# Tuning an antibody Fv against a VRR-NUC domain-containing protein

Target, a VRR-NUC domain-containing protein from Eggerthellaceae: MRESKMQRDCIEWARKRYGADLLLVNIHGGGWSNKGFPDLLAMANGKVLAIELKGDSGYKVQPDQLVWQNRFAKSNTDYAVCTSLDEFKEKIREVFHL

Starting Fv, numbered sequentially along each chain (H: marks heavy-chain residues, L: light-chain ones, and target residues have no prefix): VH: QVQLQHSGGGLEQPGGSLRISCAASGFSVSEYRMSWVRQAPGKGLQWVSTISSESGKLHYADSVRGRFTVSRDTSKNMVYLQMNSLRVEDTALYYCVKMGFINGFWGQGTLVTVSS VL: DIQMTQSPATLSVSPGETVTLSCRASQSVDIRLAWYRHKAGQAPMILVSGAFKRNSGAPARFSGSGYGTEFTLTITSLQSEDFAVYYCLQDLAYPYTFGQGTKVEVK

A model of the two together, with the target as the first chain:
Amino acid sequence: MRESKMQRDCIEWARKRYGADLLLVNIHGGGWSNKGFPDLLAMANGKVLAIELKGDSGYKVQPDQLVWQNRFAKSNTDYAVCTSLDEFKEKIREVFHL
Amino acid sequence: QVQLQHSGGGLEQPGGSLRISCAASGFSVSEYRMSWVRQAPGKGLQWVSTISSESGKLHYADSVRGRFTVSRDTSKNMVYLQMNSLRVEDTALYYCVKMGFINGFWGQGTLVTVSS
Amino acid sequence: DIQMTQSPATLSVSPGETVTLSCRASQSVDIRLAWYRHKAGQAPMILVSGAFKRNSGAPARFSGSGYGTEFTLTITSLQSEDFAVYYCLQDLAYPYTFGQGTKVEVK
Repeated sequence: MRESKMQRDCIEWARKRYGADLLLVNIHGGGWSNKGFPDLLAMANGKVLAIELKGDSGYKVQPDQLVWQNRFAKSNTDYAVCTSLDEFKEKIREVFHL
Repeated sequence: QVQLQHSGGGLEQPGGSLRISCAASGFSVSEYRMSWVRQAPGKGLQWVSTISSESGKLHYADSVRGRFTVSRDTSKNMVYLQMNSLRVEDTALYYCVKMGFINGFWGQGTLVTVSS
Repeated sequence: DIQMTQSPATLSVSPGETVTLSCRASQSVDIRLAWYRHKAGQAPMILVSGAFKRNSGAPARFSGSGYGTEFTLTITSLQSEDFAVYYCLQDLAYPYTFGQGTKVEVK
């Protein structure tokens, strides 16, 4: 699955499924200037989850992504790498319990 | 409370077939990746198969592809591994695993012995 | 396939010691790395997932770190139940692959 199609499917599913109960911010299309920041932020119930989406050919980590991964690790911030819509759904459910 | 209850293990001959089962409680088997992992005598852990959450896509180790079939029954909350064309090297303790990104869980395993 | 290599193969230590176990991936697995403790006669127990997230059922003495290709599990103040075999697993790409294990045994 192409990464851009997976991102659209994840956003559509999350917004249809949860509406206002899950705040979902699309960083990729939102005018952000921070290189390597994860594609999505999901927020609910006082929790924040940063989500990187990778398609079948996107396993290679880019240098700017490593900077942000390290920052999330040091801050003990929830961060996920999802390679499919199924993984995205699983992670959202597991973190937020909606 | 998450529980995984195994059944269906035993002794079989090479070339034979066996189905092993895993009954889940405390979560739905369609909500998480469910995997089979095995450990042969004196060996480490080896991934065998996964059925993905929701869509139910099937994945297999090369050593079992074409011989083993993973499946699930969501209404009974069960995961199955159908093992055909068994070989001596398939002898192992087979674990059913809820993969989860933060709350994984392993069953106690069931022994499958393949010998003539 | 992504190969996972654990070191050391065997570690002989006394209760109460602090130890660090290593796991190396042949290519980046990002943070898709889990650690398991496997005591003889019991099911494996998940300790850490996502490289650094301790499982809620795992004792606080376990901590994980790393990203990309290099990962560690640290056990502070070893307890009697910690003499076991430890495995790392990558679940980024199929086939999922385990390291060969590190046996932690009493000195």

All structures and binding outcomes here are computed predictions, not measurements.

## Variant 1

The swaps are H:Arg33→Ser in CDR-H1 and H:Phe101→Tyr in CDR-H3. The arginine forms a salt bridge and a backbone hydrogen bond with Glu90. The phenylalanine lies against Glu87, Glu90 and Lys91, its backbone bonded to Glu94.

The pair improves predicted binding, so this variant replaces the starting Fv as the incumbent, the best design so far. Serine trades the salt bridge for a hydrogen bond. Tyrosine keeps the Glu94 bond, packs against Asp78, Lys91 and Val95, and hydrogen-bonds to the backbone of Tyr79. Its hydroxyl plausibly anchors the ring, though the two swaps are not separated here.

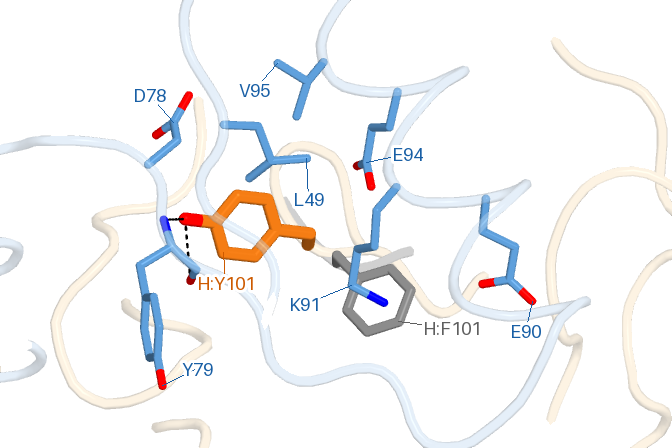
H:Phe101→Tyr near Asp78, Tyr79, Lys91 and Glu94, with the old side chain gray, the new one orange and target residues blue. Here and below, any dashes link polar atoms that lie close in one sampled model; a bond that most other predictions lack is treated as absent in the text.

## Variant 2

H:Glu31→Asp shortens a CDR-H1 side chain that rests on Arg93. H:Ile102→Val trims a CDR-H3 residue that touches Glu94 and Val95 and bonds to Glu94 through its backbone.

Predicted binding holds, and the incumbent stays. Aspartate still reaches Arg93, while valine gives up Val95 but keeps both Glu94 contacts. A backbone bond asks little of the side chain, which may explain the tolerance.

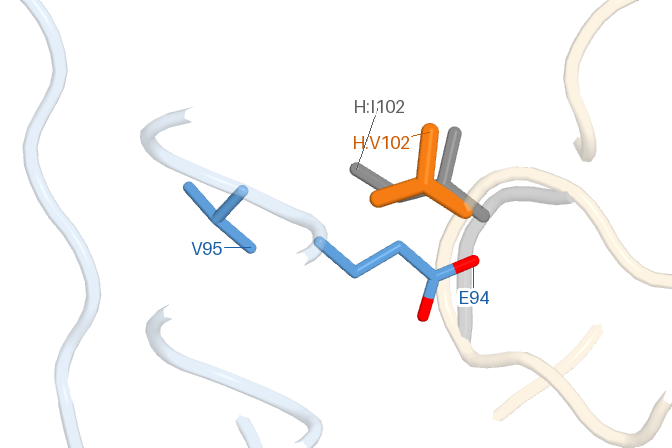
H:Ile102→Val beside Glu94 and Val95.

## Variant 3

H:Glu54→Asp alters a CDR-H2 residue that forms salt bridges with Lys89 and Arg93. H:Met99→Asn replaces a CDR-H3 residue with no lasting target contact.

The predicted effect on binding is an improvement, and both swaps enter the incumbent. Aspartate keeps both bridges and packs against Lys89, despite sitting near the like-charged Asp86. Asparagine only grazes Glu90. Nearby, H:Ser52 and H:Ser53 gain hydrogen bonds to Asp86, while H:Ser33 loses one to Glu90. The shorter acid may let CDR-H2 settle closer, but either swap could be responsible.

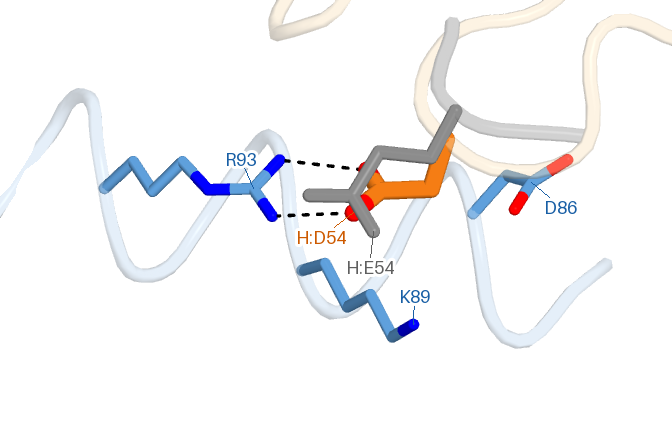
H:Glu54→Asp with Asp86, Lys89 and Arg93.

## Variant 4

H:Tyr101→Asp accompanies L:Phe52→Leu in CDR-L2. In the incumbent, the tyrosine packs among Asp78, Tyr79, Lys91 and Val95 and hydrogen-bonds to Asp78, Tyr79 and Glu94. The phenylalanine lies against Phe72, Ala73 and Tyr79.

The pair greatly weakens predicted binding and is dropped. The complex cannot be modelled reliably, so no new contacts can be read. Losing two aromatic rings and placing an acid near Asp78 and Glu94 are both plausible causes.

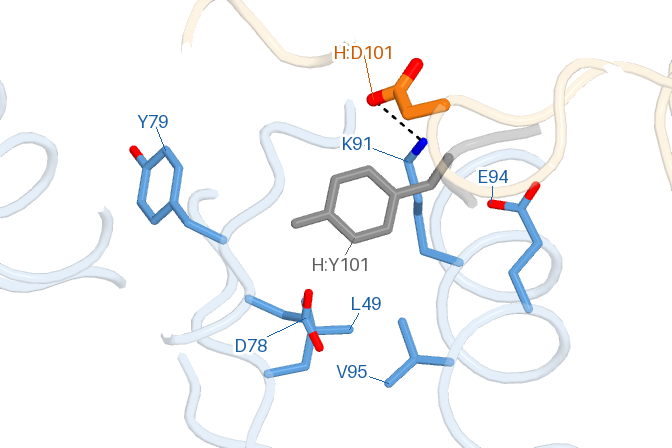
H:Tyr101→Asp with Asp78, Tyr79, Lys91 and Glu94.

## Variant 5

H:Tyr101→Phe removes the hydroxyl that can bond to Asp78 and the Tyr79 backbone. L:Leu92→Val shortens a CDR-L3 residue that leans on Tyr59.

Predicted binding worsens, and neither swap is kept. Phenylalanine retains most of the packing but loses Val95 and both of those hydrogen bonds, while valine falls short of Tyr59. The result fits a useful role for the hydroxyl, although the lost light-chain contact may also matter.

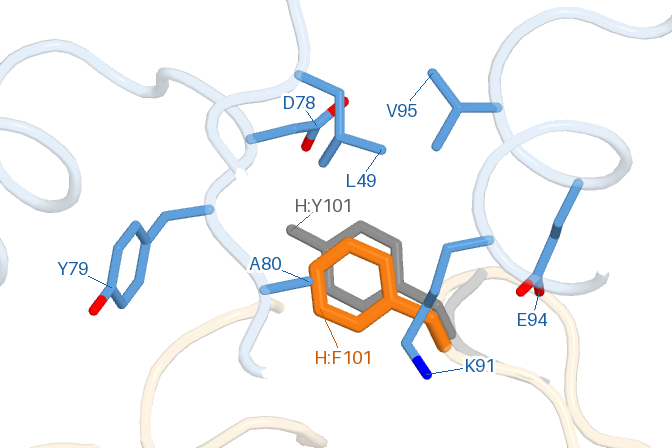
H:Tyr101→Phe with Asp78, Tyr79, Lys91 and Val95.

## Variant 6

H:Ser52→Lys and H:Ser53→Thr change adjacent CDR-H2 serines. The first hydrogen-bonds to the side chain of Asp86, the second to its backbone.

Against the incumbent, the predicted effect is a large reduction in binding, and the serines stay. Lysine merely brushes Asp86 and Glu90, forming no salt bridge. Threonine packs against both and bonds to Arg93, but the original hydrogen bonds are gone. Close fit around Asp86 seems to matter more than opposite charge.

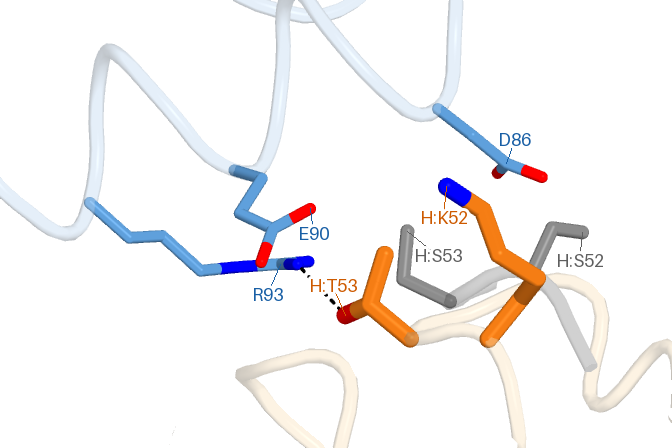
H:Ser52→Lys and H:Ser53→Thr near Asp86, Glu90 and Arg93.

## Variant 7

H:Glu31→Tyr puts a ring where the glutamate meets Arg93. H:Gly100→Lys adds a side chain at a CDR-H3 position that only skims Glu90 and Glu94.

These swaps sharply weaken predicted binding and are discarded. The new tyrosine keeps the Arg93 packing and adds a backbone bond, but lysine finds no stable partner. H:Tyr101 loses its Asp78 packing and its bond to Tyr79. Replacing the flexible glycine may distort the loop, though the swap at H:31 could contribute.

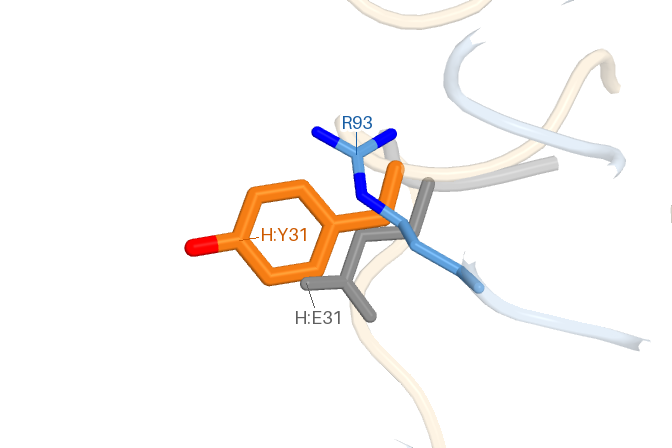
H:Glu31→Tyr beside Arg93.

## Variant 8

H:Tyr101→Ile replaces the ring lying between Asp78 and Lys91. L:Asp30→Tyr enlarges a CDR-L1 residue that touches Val61 and hydrogen-bonds to Gln69.

Binding is predicted to worsen, leaving the incumbent in place. The light-chain tyrosine packs against Lys54, Tyr59, Lys60 and Val81 and bonds to the backbone from Gly58 to Lys60. Isoleucine, however, makes no lasting contact, and H:Asn103 loses its backbone bond to Glu94. New contacts at the edge apparently cannot offset a loosened CDR-H3.

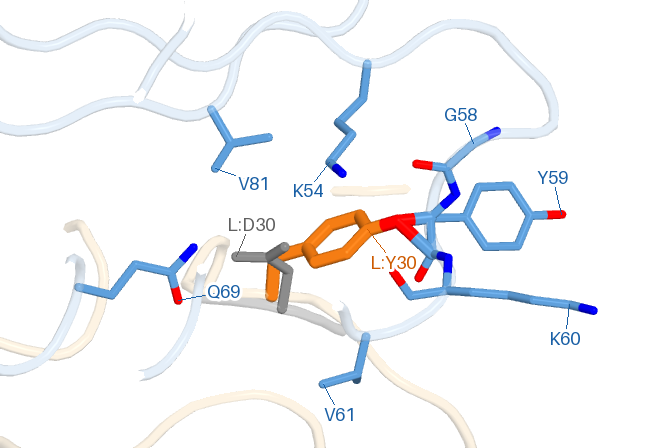
L:Asp30→Tyr with Lys54, Gly58, Tyr59, Lys60, Gln69 and Val81.

## Variant 9

H:Lys98→Glu reverses a CDR-H3 charge at the fringe of Glu94. H:Ile102→Thr makes the residue resting on Glu94 and Val95 more polar.

The predicted effect on binding is a large reduction, and the variant is set aside. No dependable binding geometry emerges. Since the similarly shaped valine is tolerated at H:102, repulsion between the new glutamate and Glu94 is a reasonable suspect, but threonine's polarity cannot be excluded.

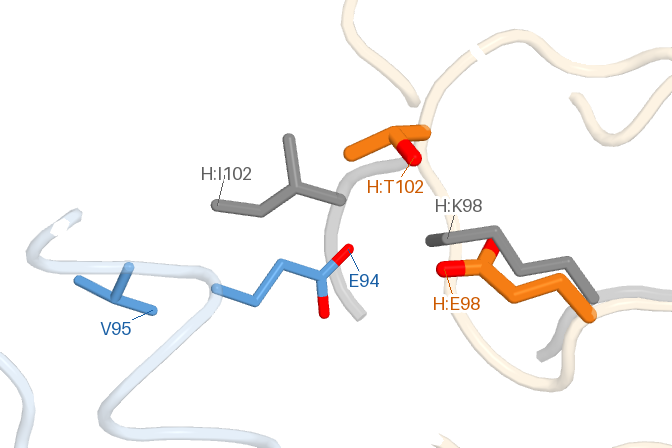
H:Lys98→Glu and H:Ile102→Thr near Glu94 and Val95, with the variant overlaid on the earlier design's pose.

## Variant 10

H:Gly100→Arg and H:Tyr101→Arg put two positive charges in CDR-H3. The glycine sits lightly by Glu90 and Glu94, and the tyrosine spans Asp78, Tyr79, Lys91 and Val95.

The pair greatly weakens predicted binding and is not retained. H:Arg100 engages nothing consistently, H:Arg101 lands near the like-charged Lys91, and H:Ile102 loses its bond to Glu94. Although this surface is rich in acids, its interspersed bases probably make added positive charge hard to place.

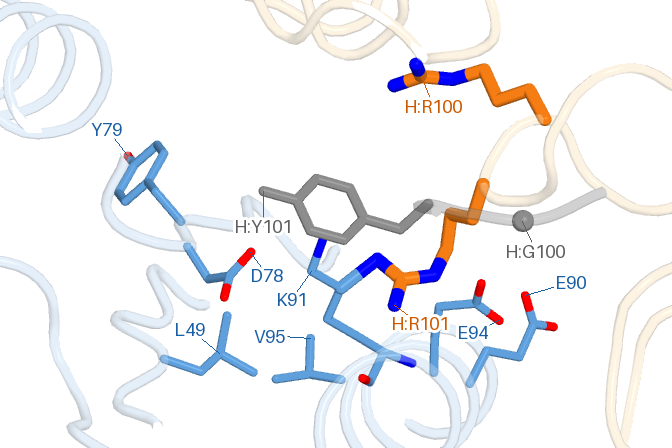
H:Gly100→Arg and H:Tyr101→Arg near Asp78, Glu90, Lys91 and Glu94.

## Variant 11

H:Tyr32→Met replaces a CDR-H1 ring that lies on Glu90 and Glu94. H:Ile102→Leu moves the branch point of the side chain against Glu94 and Val95.

Predicted binding holds, so the incumbent is unchanged. Methionine keeps only the Glu90 contact, while leucine reproduces all of isoleucine's. Together with variant 2, this suggests that H:102 accepts several aliphatic shapes.

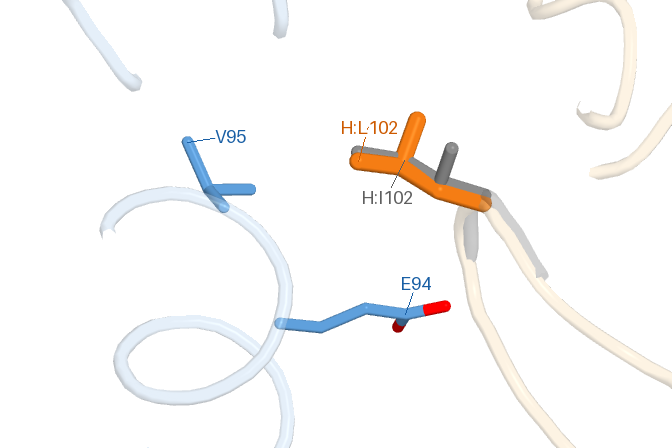
H:Ile102→Leu beside Glu94 and Val95.

## Variant 12

H:Tyr32→Phe takes the hydroxyl off the ring against Glu90 and Glu94. L:Ile31→Asp places a charge in CDR-L1, where isoleucine packs against Gln69, Tyr79 and Val81.

The predicted effect on binding is a reduction, and both swaps are dropped. Phenylalanine preserves the ring's contacts. Aspartate stays on Tyr79 and Val81 but loses Gln69, and neighboring L:Asp30 lets go of Val61 and Gln69. The likelier cause is the cost of holding a carboxylate against a largely nonpolar strand surface.

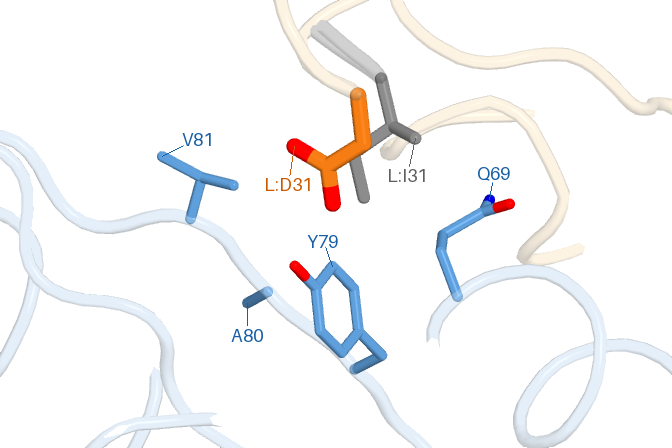
L:Ile31→Asp with Gln69, Tyr79 and Val81.

## Variant 13

H:Glu31→Trp and H:Ser52→Tyr introduce two large rings. The glutamate rests on Arg93, and the serine hydrogen-bonds to Asp86.

The swaps weaken predicted binding and go no further. Tryptophan bonds to Arg93 through its backbone but does not pack against it. Tyrosine touches Asp86 without the serine's hydrogen bond, and H:Ser53 loses its bond too. As in variant 6, bulk at H:52 may disrupt the fit around Asp86, though tryptophan could share the cost.

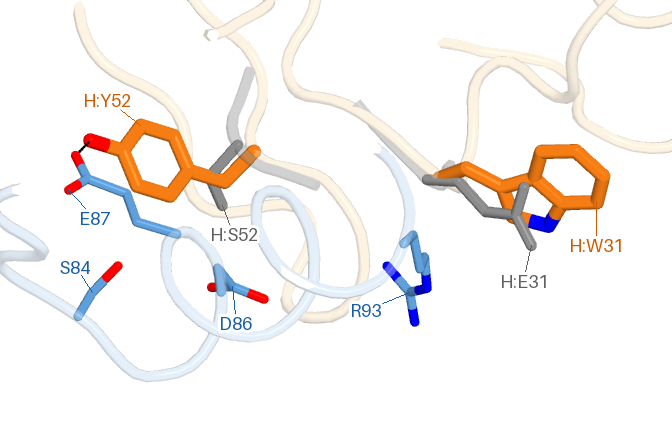
H:Glu31→Trp and H:Ser52→Tyr near Asp86 and Arg93.

## Variant 14

H:Ser30→Asn changes a CDR-H1 residue with no regular target contact. H:Ser33→Arg restores the starting residue where serine now holds Glu90 only through its backbone.

Binding is predicted to hold, and the incumbent keeps its serines. Asparagine stays clear of the target. Arginine regains the Glu90 salt bridge but approaches Lys91, so attraction and repulsion may cancel. This hints that the gain in variant 1 owes more to H:Tyr101 than to H:Ser33.

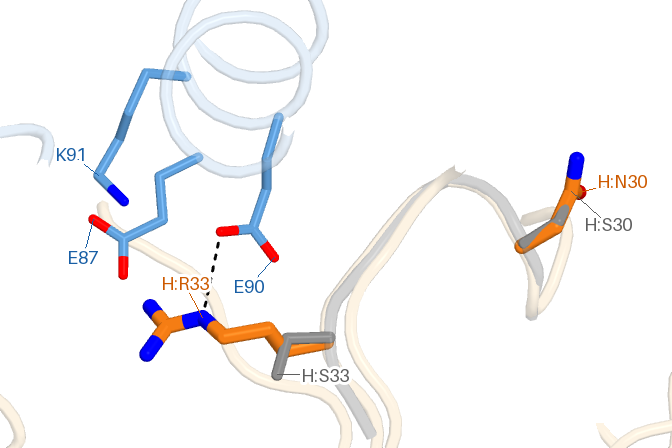
H:Ser30→Asn and H:Ser33→Arg with Glu87, Glu90 and Lys91.

## Variant 15

H:Gly56→Lys adds a side chain in CDR-H2, where glycine just reaches Asp86. H:Tyr101→Gln exchanges the ring that packs and hydrogen-bonds at Asp78 and Tyr79 for a flexible amide.

The predicted effect is a large reduction in binding, and the incumbent stands. Lysine finds no partner, glutamine touches only Glu87, and the CDR-H2 bonds to Asp86 rearrange. Hydrogen-bonding ability without a ring seems insufficient at H:101, although losing the glycine may also hurt.

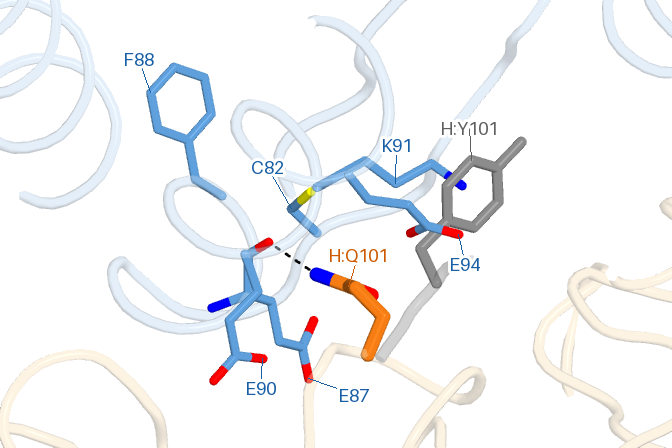
H:Tyr101→Gln near Glu87, Glu90, Lys91 and Glu94, with the old binder overlaid on the new pose.

## Variant 16

L:Asp30→Ser removes the CDR-L1 acid that touches Val61 and hydrogen-bonds to Gln69. L:Ala93→Val enlarges a CDR-L3 residue with no persistent target contact.

The pair improves predicted binding and is carried into the incumbent. Serine only brushes Val61, Gln69 and Val81, while valine joins L:Leu92 against Tyr59. Added nonpolar packing could explain the gain, as could removing a charge that must shed water near two target valines. This variant cannot distinguish them.

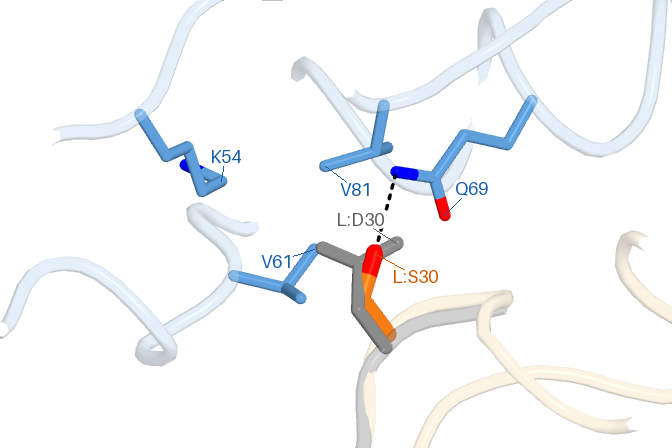
L:Asp30→Ser with Val61, Gln69 and Val81.

## Variant 17

H:Asp54→Arg reverses the charge that lies against Lys89, near Asp86, and pairs with Arg93. H:Asn103→Trp enlarges a CDR-H3 residue whose backbone bonds to Glu94.

Predicted binding worsens greatly, and neither swap is adopted. Arginine loses Lys89 and Arg93 and scarcely meets Asp86, tryptophan makes no stable contact, and H:Ser52 and H:Ser53 release Asp86. The two basic residues probably favor an acid at H:54, though the lost Glu94 bond may contribute as well.

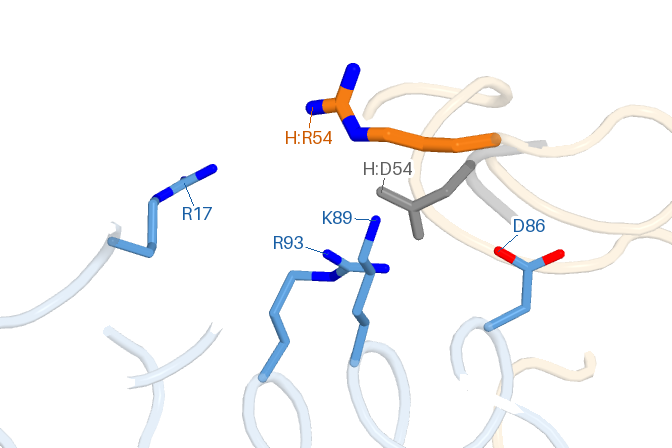
H:Asp54→Arg with Asp86, Lys89 and Arg93.

## The resulting design

Variant 16 is the best overall, with a confidently modelled interface and predicted binding far better than the starting Fv's. It carries H:Arg33→Ser, H:Glu54→Asp, H:Met99→Asn, H:Phe101→Tyr, L:Asp30→Ser and L:Ala93→Val.

Its sequence: VH: QVQLQHSGGGLEQPGGSLRISCAASGFSVSEYSMSWVRQAPGKGLQWVSTISSDSGKLHYADSVRGRFTVSRDTSKNMVYLQMNSLRVEDTALYYCVKNGYINGFWGQGTLVTVSS VL: DIQMTQSPATLSVSPGETVTLSCRASQSVSIRLAWYRHKAGQAPMILVSGAFKRNSGAPARFSGSGYGTEFTLTITSLQSEDFAVYYCLQDLVYPYTFGQGTKVEVK

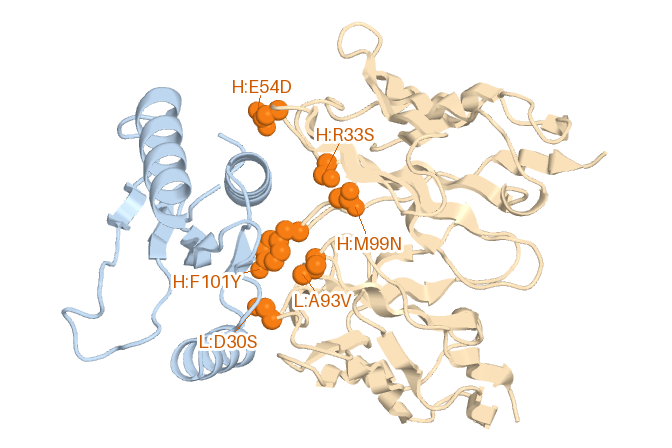
The whole final complex, with the target pale blue, the binder pale orange and side chains that differ from the start shown as orange spheres.

## What this target wants from a binder

Because every variant pairs two swaps, these preferences are inferences. The predictions most consistently favor tyrosine at H:101, whose ring and hydroxyl link Asp78 and the Tyr79 strand to the helix bearing Lys91 and Val95. They also favor a CDR-H3 that presents the backbone of H:101 to H:103 to Glu94, with glycine at H:100 and isoleucine, leucine or valine at H:102.

Along the same helix, the modelled interface prefers serines at H:52, H:53 and H:55 to hydrogen-bond with Asp86, and an acid at H:54 facing Lys89 and Arg93. H:32 and H:33 are more permissive.

On the light chain, the predictions favor nonpolar packing: L:Ile31 on Tyr79 and Val81, L:Phe52 by Phe72 and Ala73, and L:Leu92 and L:Val93 on Tyr59, with a small neutral residue at L:30. L:Arg32 and L:Lys53 form salt bridges with Glu87 and Asp78, though neither is varied here.

The predictions argue against bulk at H:31, H:52 and H:103, charge reversal at H:54 or H:98, and an acid at L:31. They also discourage adding lysine or arginine at H:52, H:56, H:100 or H:101 merely because target acids lie nearby, since none of those additions forms a salt bridge in the models.